User: How can a small protein grip a surface where greasy side chains lie among charged ones? The target is acetoin utilization protein AcuB from Gammaproteobacteria.

Target sequence: MSLLNIMTRQVTTIGMDETLETLQHIFSRNKFHHVLVVDGTQLVGVVSDRDLLKALSPNLGTAAETMRDLATLNKKVHQVMQRELRTLPPTAGIYDAVRLFNRERVSCIPIMDESRKPVGILSWRDIMRALELQQQRKQQVASD

Starting minibinder: MSEEERRKIDRALRVALRIWASYGEPRVEEIYLRLDPKGRFRVLVFASVDGEGAAIHYVVTPEDN

This is the structural model for those sequences.
């Protein structure tokens, strides 16, 4: 089972000097949980919706909100992003990804082609959905 | 990767899938697989359940046991 067939193909990027407010808008409009961070054209990091949540004040949108709480939205993406990237080619197998997730403690794996272009993102959810589909097909065959 | 290691990982992931499904398919933060001295894979699933993190520990027994 190759990563090309299980990865999330939609790749969304944000500039490293953009704000957490911009990042919040991106996550609020989309169902994905990771955004790739770039400096110009160079991939320099990845950021998750949980990274964003940890960086924002818990008082935002509440009656206790202050100007200091609002200022957390002006933080830059590079201040909260994960800089340690591990990538795989789309021709890699699911087991290569499992070993990498366990070994490197990363939350996602950018999938890069030979020209160093990101063509997808892989998460544990992608692996679990692929296994779920495989399990369903195996059960259908066995019932025959 | 060896055929034996692949089979052990595949079994561990099937256990993780069953646990994940039994909790309503929560967002998985991390799956931790560890090979113990007897060649078993320990499966640890960190997920968000009811707005809080949870850890589910399960041991996959080797088939040749």
């Amino acid at each position: 089972m190759s990563l090309l067939n299980i990865m999330t193909r939609q790749v969304t990027t944000i500039g490293m000097d953009e704000t957490l407010e911009t990042l919040q808008h991106i996550f609020s409009r989309n169902k994905f949980h990771h955004v790739l961070v770039v400096d110009g054209t160079q991939l320099v990091g990845v950021v998750s919706d949980r990274d964003l949540l940890k960086a924002l004040s818990p008082n935002l949108g509440t009656a206790a909100e202050t100007m200091r709480d609002l200022a957390t939205l002006n933080k830059k993406v590079h201040q909260v992003m994960q800089r340690e990237l591990r990538t795989l080619p789309p021709t890699a197998g699911i087991y290569d990804a499992v070993r990498l997730f366990n070994r490197e403690r990363v939350s996602c794996i950018p999938i890069m082609d030979e020209s160093r272009k990101p063509v997808g993102i892989l998460s544990w959810r992608d692996i679990m959905r692929a296994l779920e589909l495989q399990q369903q097909r195996k059960q259908q065959v066995a019932s025959d | 990767m060896s055929e034996e290691e692949r089979r052990k990982i595949d079994r561990a992931l099937r256990v993780a899938l069953r646990i994940w499904a039994s909790y309503g398919e929560p967002r998985v933060e991390e799956i931790y697989l560890r090979l113990d001295p007897k060649g078993r894979f320990r499966v640890l699933v960190f997920a968000s359940v009811d707005g809080e993190g949870a850890a589910i520990h399960y041991v996959v027994t080797p088939e040749d046991n």

Model: It has to cover the nonpolar groups while leaving the charges with partners or water. This mostly helical site presents Tyr95, Val98, Trp124, Met128 and Leu131 alongside Asp49, Arg50, Arg99, Asn102, Arg105 and Glu132. The binder meets it mainly through its first helix, its first strand and the loop between them. None of these binders has been made or assayed, so all structures and binding effects are predictions.

User: What does the mutation W20L do in the binder's first helix?

Model: Predicted binding is reduced. The binder's Trp20 rests against target Met128, and with leucine no reliable complex emerges. The smaller side chain probably cannot replace the broad indole ring. The parent sequence, meaning the best so far, stays the same.

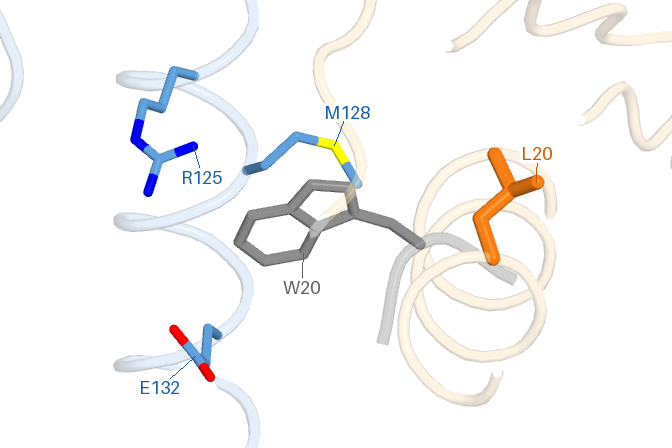
W20L overlaid on the parent pose, with the old side chain gray, the new one orange, and target Arg125, Met128 and Glu132 blue. Only one of the repeated predictions is pictured each time, with dashes for its possible hydrogen bonds; some don't hold up in repeat predictions, and the text doesn't count them.

User: And L13Y, in the same helix?

Model: This candidate scores below the parent sequence and is dropped. Binder Leu13 lies against target Val98 and Leu131, whereas the tyrosine version has no dependable placement. A rigid ring with a polar tip may fit this nonpolar spot poorly.

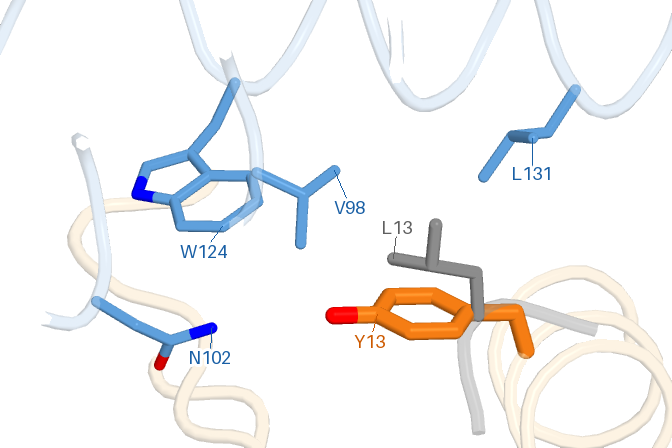
L13Y with target Val98, Asn102, Trp124 and Leu131.

User: What about Y32E, on the first strand?

Model: Predicted binding is essentially unchanged, so tyrosine stays. It only grazes target Asn102 and Arg105, while glutamate forms a salt bridge with Arg105. Meanwhile, binder Arg27 stops packing against target Arg50. That loss, or the cost of stripping water from the charges, may offset the new pair.

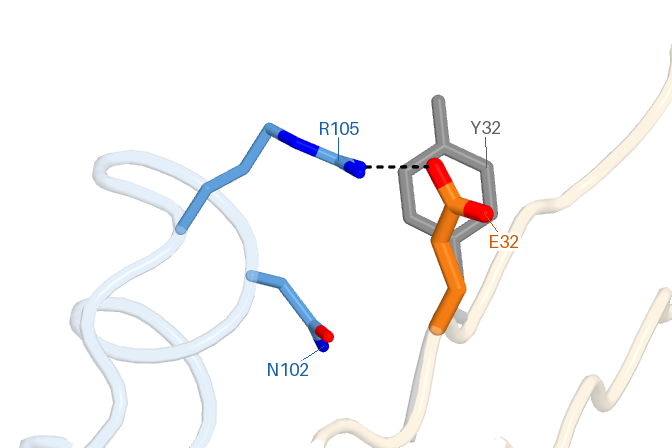
Y32E beside target Asn102 and Arg105.

User: How does L17V fare?

Model: It is a predicted loss, and leucine is retained. From the binder's helix, Leu17 reaches target Met128, Leu131 and Glu132. The valine candidate cannot be positioned with confidence, perhaps because valine is shorter and its branching suits a helix less well.

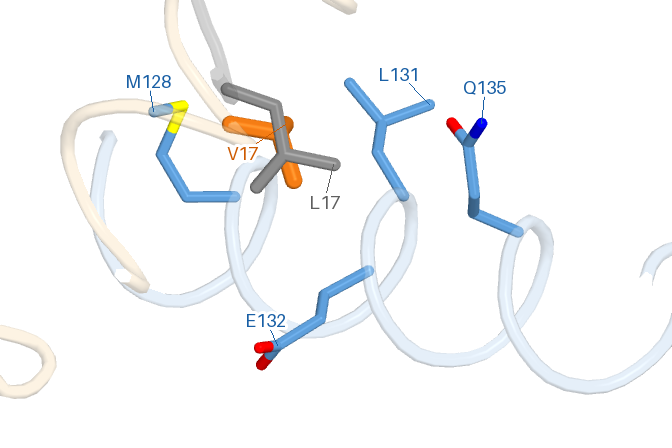
L17V facing target Met128, Leu131, Glu132 and Gln135.

User: What happens with R6G, early in the helix?

Model: Computed binding goes down, so arginine remains. Binder Arg6 leans on target Tyr95, and with glycine the bound arrangement is uncertain. Removing the side chain likely costs that packing and may also loosen the helix.

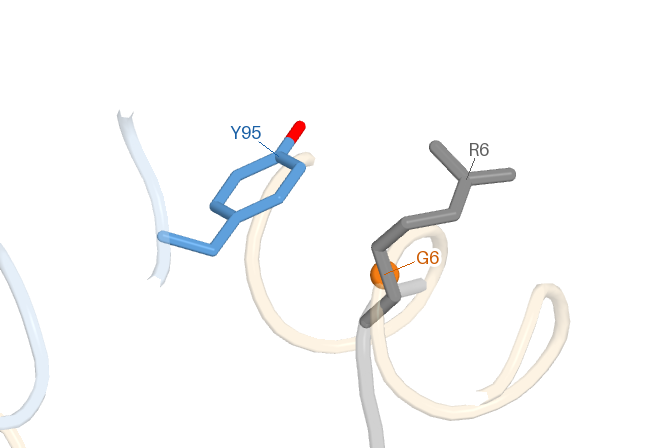
R6G next to target Tyr95.

User: And I31F, on the first strand?

Model: It is computed to be unfavorable and is set aside. Binder Ile31 sits against target Trp124 and Met128. Phenylalanine yields no convincing complex, which suggests that shape matters here as well as hydrophobicity.

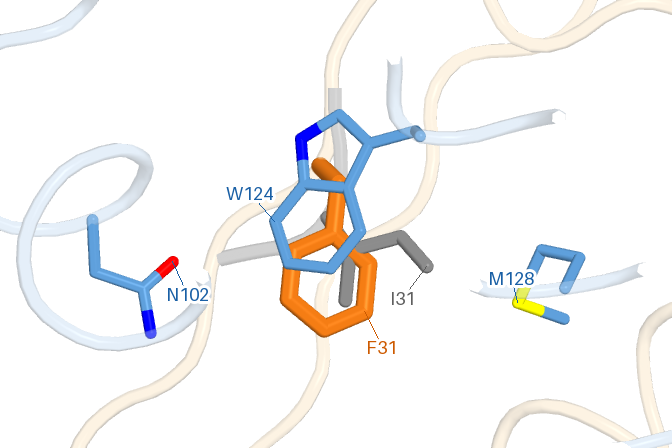
I31F overlaid on the parent pose, with target Asn102, Trp124 and Met128.

User: What does E5L do?

Model: Predicted binding is reduced, and glutamate stays. In the binder's helix, Glu5 forms a salt bridge with target Arg99. Leucine cannot pair with that charge, a plausible reason why this candidate's placement is unresolved.

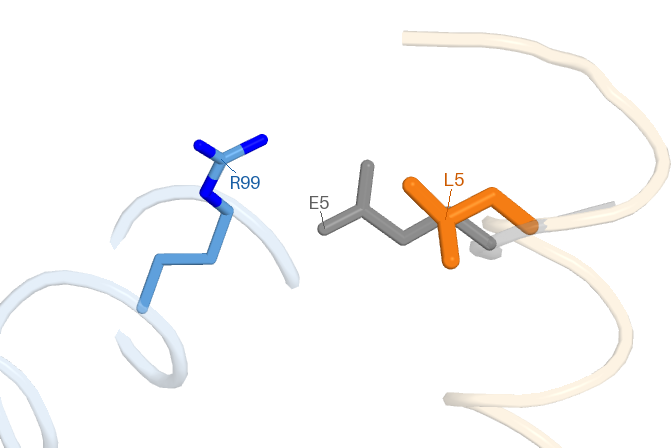
E5L overlaid on the parent pose, near target Arg99.

User: How about I19F?

Model: It scores below the parent sequence and is discarded. Binder Ile19 has no stable target contact, yet phenylalanine leaves the docking in doubt. The contacts do not explain this, though the ring might disturb how the helix packs within the binder.

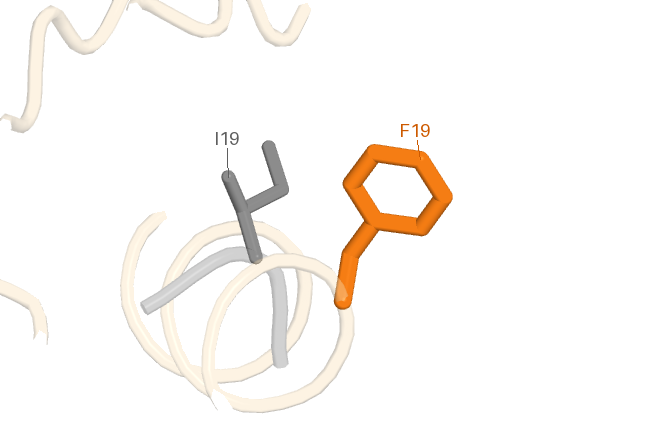
I19F overlaid on the parent pose, with no target residue close enough to draw.

User: And D10V?

Model: Computed binding drops, so aspartate is kept. From the helix, binder Asp10 both touches target Tyr95 and hydrogen bonds to it. Valine gives no trustworthy pose, possibly because its side chain cannot make that bond.

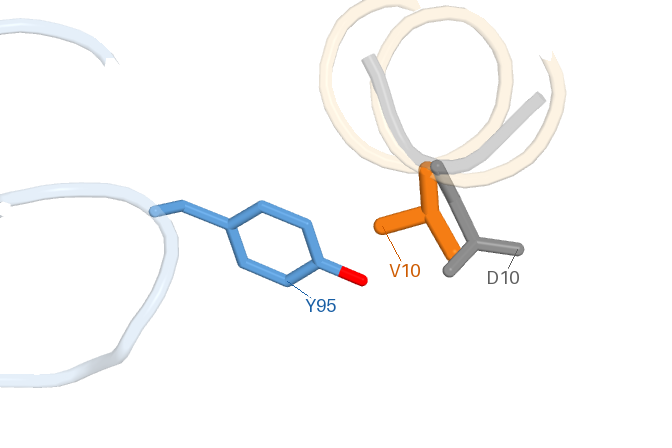
D10V overlaid on the parent pose, beside target Tyr95.

User: What about G53D, on the third strand?

Model: Predicted binding is improved, and this candidate becomes the parent sequence. Binder Gly53 has no lasting target contact, whereas aspartate forms a salt bridge with target Arg50. Binder Ala16 also settles against target Met128, so both charge pairing and extra packing may contribute.

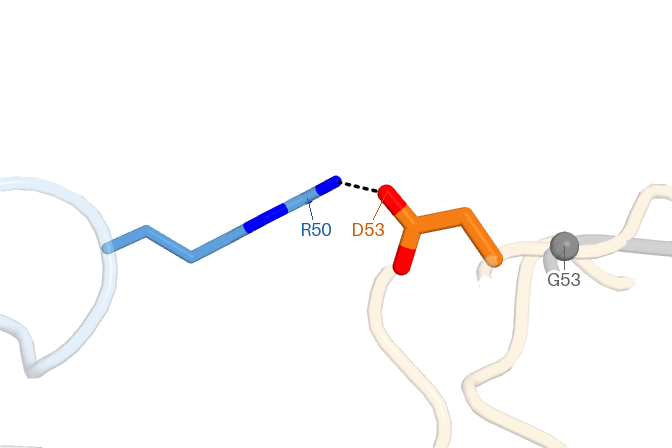
G53D with target Arg50.

User: What does Y32Q do?

Model: It brings a large predicted gain and is carried forward. Tyrosine here just brushes target Asn102, and glutamine only skims Asn102 and Arg105. The clearer change is next door, where binder Ile31 gains a backbone hydrogen bond to target Asn102. A slimmer, neutral side chain may let the strand sit better against the target.

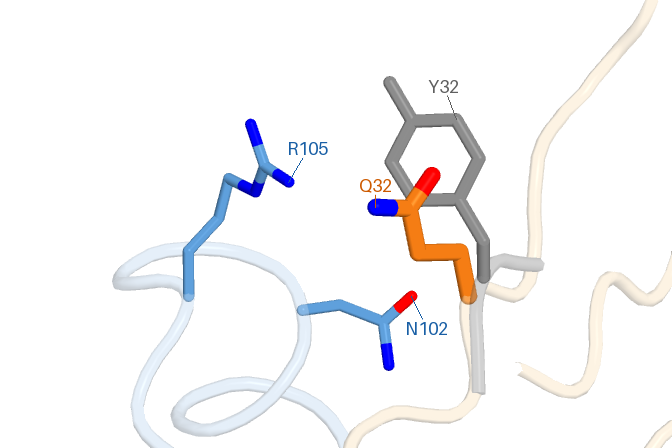
Y32Q beside target Asn102 and Arg105.

User: How do R6E and A16F fare together?

Model: The pair is computed to be unfavorable, and neither is kept. Binder Glu6 still touches target Tyr95 and adds a salt bridge to Arg99, while Phe16 meets target Met128 as alanine does. Binder Arg14 gains hydrogen bonds to target Gln134 and the Leu131 backbone. However, binder Met1, Leu13 and Ile31 lose packing on target Tyr95, Val98 and Met128, respectively. That may outweigh the new polar contacts, but neither mutation can be blamed alone.

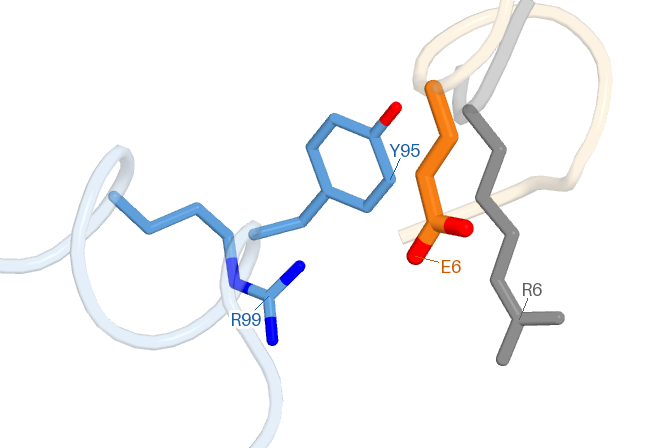
R6E near target Tyr95 and Arg99.

User: And F41Y with S48E, both on the second strand?

Model: Computed binding goes up, and both join the parent sequence. Binder Ser48 hardly reaches target Arg50, while the longer, charged glutamate forms a salt bridge with it. Neither ring at binder position 41 steadily contacts the target. The bridge is the visible candidate for an explanation, but the two effects are not separated.

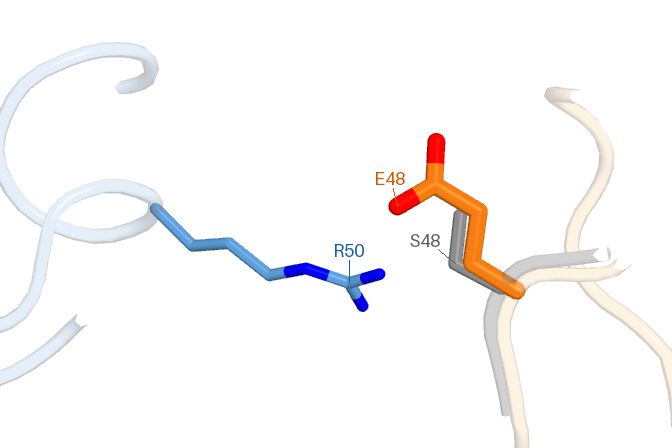
S48E with target Arg50.

User: What about M1F with L33V?

Model: This candidate scores far below the parent sequence and is rejected. At the binder's tip, Phe1 keeps methionine's contact with target Tyr95 and adds Arg99. On the strand, Val33 loses leucine's backbone hydrogen bond to target Asn102 and scarcely touches it. Binder Leu13 and Glu30 also lose packing on target Trp124 and Arg105, and binder Arg27 its hydrogen bond to target His33. The strand may be unseated, though either mutation could be responsible.

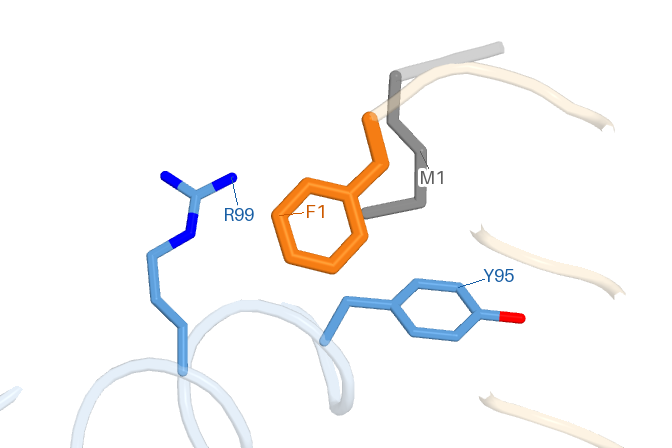
M1F near target Tyr95 and Arg99.

User: What happens with E29Y and D53L?

Model: Predicted binding stays about level, and the parent sequence stands. Binder Tyr29 lies against target Arg50 without glutamate's salt bridge, Leu53 loses hold of that arginine, and binder Glu48 loses its bridge too. However, binder Arg27 no longer crowds target Arg50, and reduced repulsion may compensate. These bridges appear dispensable in this combination.

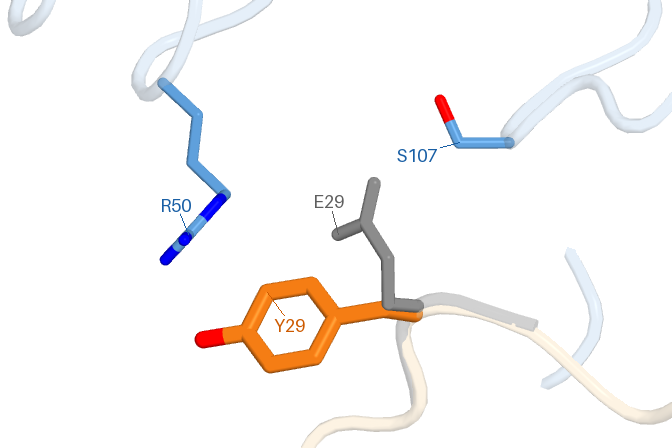
E29Y with target Arg50 and Ser107.

User: And D10R with L17Q?

Model: Predicted binding is roughly unchanged, so neither is adopted. Binder Arg10 preserves the hydrogen bond to target Tyr95, though not aspartate's packing, and Gln17 covers target Met128, Leu131 and Glu132 as leucine does. In the binder's loop, Glu25 gains a salt bridge with target Arg125 while Arg27 loses its hydrogen bond to target His33, perhaps an even trade.

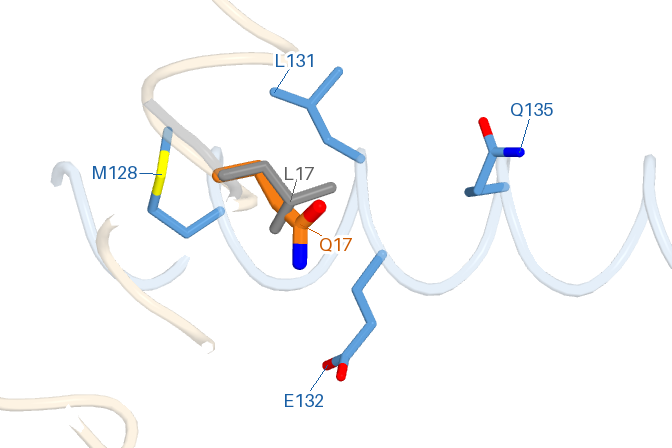
L17Q in the paired candidate, with target Met128, Leu131, Glu132 and Gln135.

User: What does L17Q do alone?

Model: It is a large predicted loss, and leucine stays. The binder shifts, with Gln17 touching target Leu131 and Gln135 but leaving Met128 and Glu132. Binder Leu13 comes away from target Val98 and Trp124. New contacts from binder Glu5, Ile9 and Trp20 to target Arg99, Val98 and Glu132 apparently fail to make up for this. The comparison implies that D10R offsets the glutamine, possibly by keeping the helix in place.

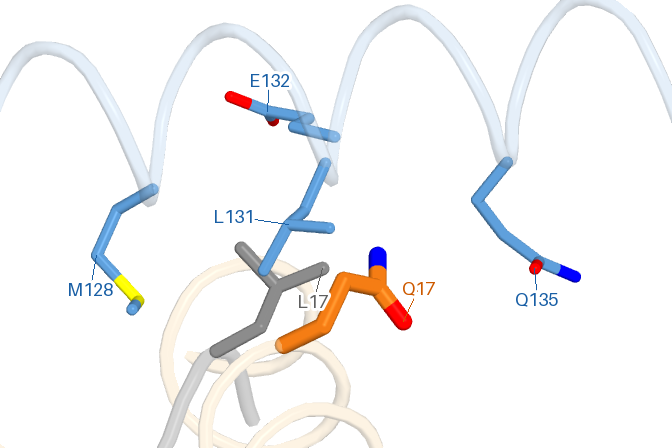
L17Q alone, with target Met128, Leu131, Glu132 and Gln135.

User: And Q32E?

Model: Computed binding goes down, so glutamine is retained. In this parent sequence, binder Gln32 packs against target Asn102, which glutamate only grazes. The two are similar in size, so the neutral amide, which can also donate hydrogen bonds, seems the better match.

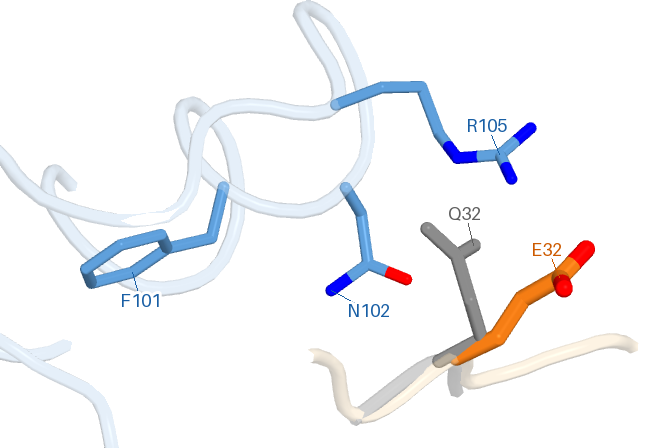
Q32E with target Phe101, Asn102 and Arg105.

User: Which candidate is best overall?

Model: The one carrying Y32Q, F41Y, S48E and G53D. It scores far above the start in predicted binding, and its interface is modelled with confidence.

Final sequence: MSEEERRKIDRALRVALRIWASYGEPRVEEIQLRLDPKGRYRVLVFAEVDGEDAAIHYVVTPEDN

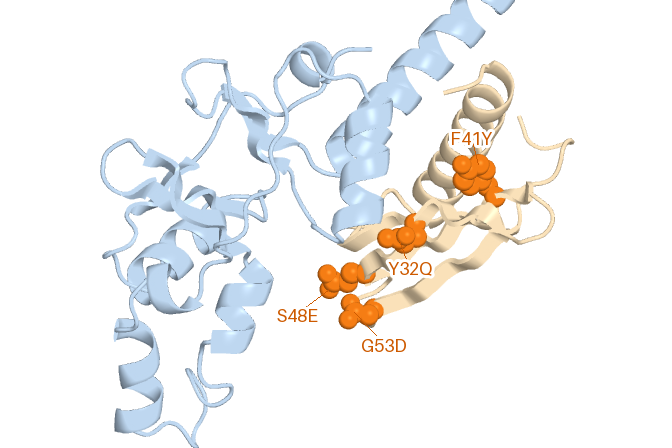
The final complex, with the target pale blue, the binder pale orange and side chains that differ from the start as orange spheres.

User: What does this target want from a binder?

Model: The predictions favor a hydrophobic face of binder Leu13, Leu17, Trp20 and Ile31 over target Val98, Trp124, Met128 and Leu131. Beside target Tyr95, they favor binder Arg6 and a hydrogen-bonding side chain at position 10. Target Asn102 is best served by backbone hydrogen bonds from binder Ile31 and Leu33, with neutral Gln32 between them. Acidic residues at binder positions 29, 48 and 53 suit target Arg50, although a candidate lacking those bridges scores similarly.

The predictions disfavor the aromatic replacements tried at binder positions 13, 19 and 31, smaller side chains at 6, 17 and 20, nonpolar replacements at 5 and 10, and Gln17 without Arg10. They also disfavor R6E with A16F and, strongly, M1F with L33V. An added salt bridge seems most useful when the existing packing and backbone bonds survive.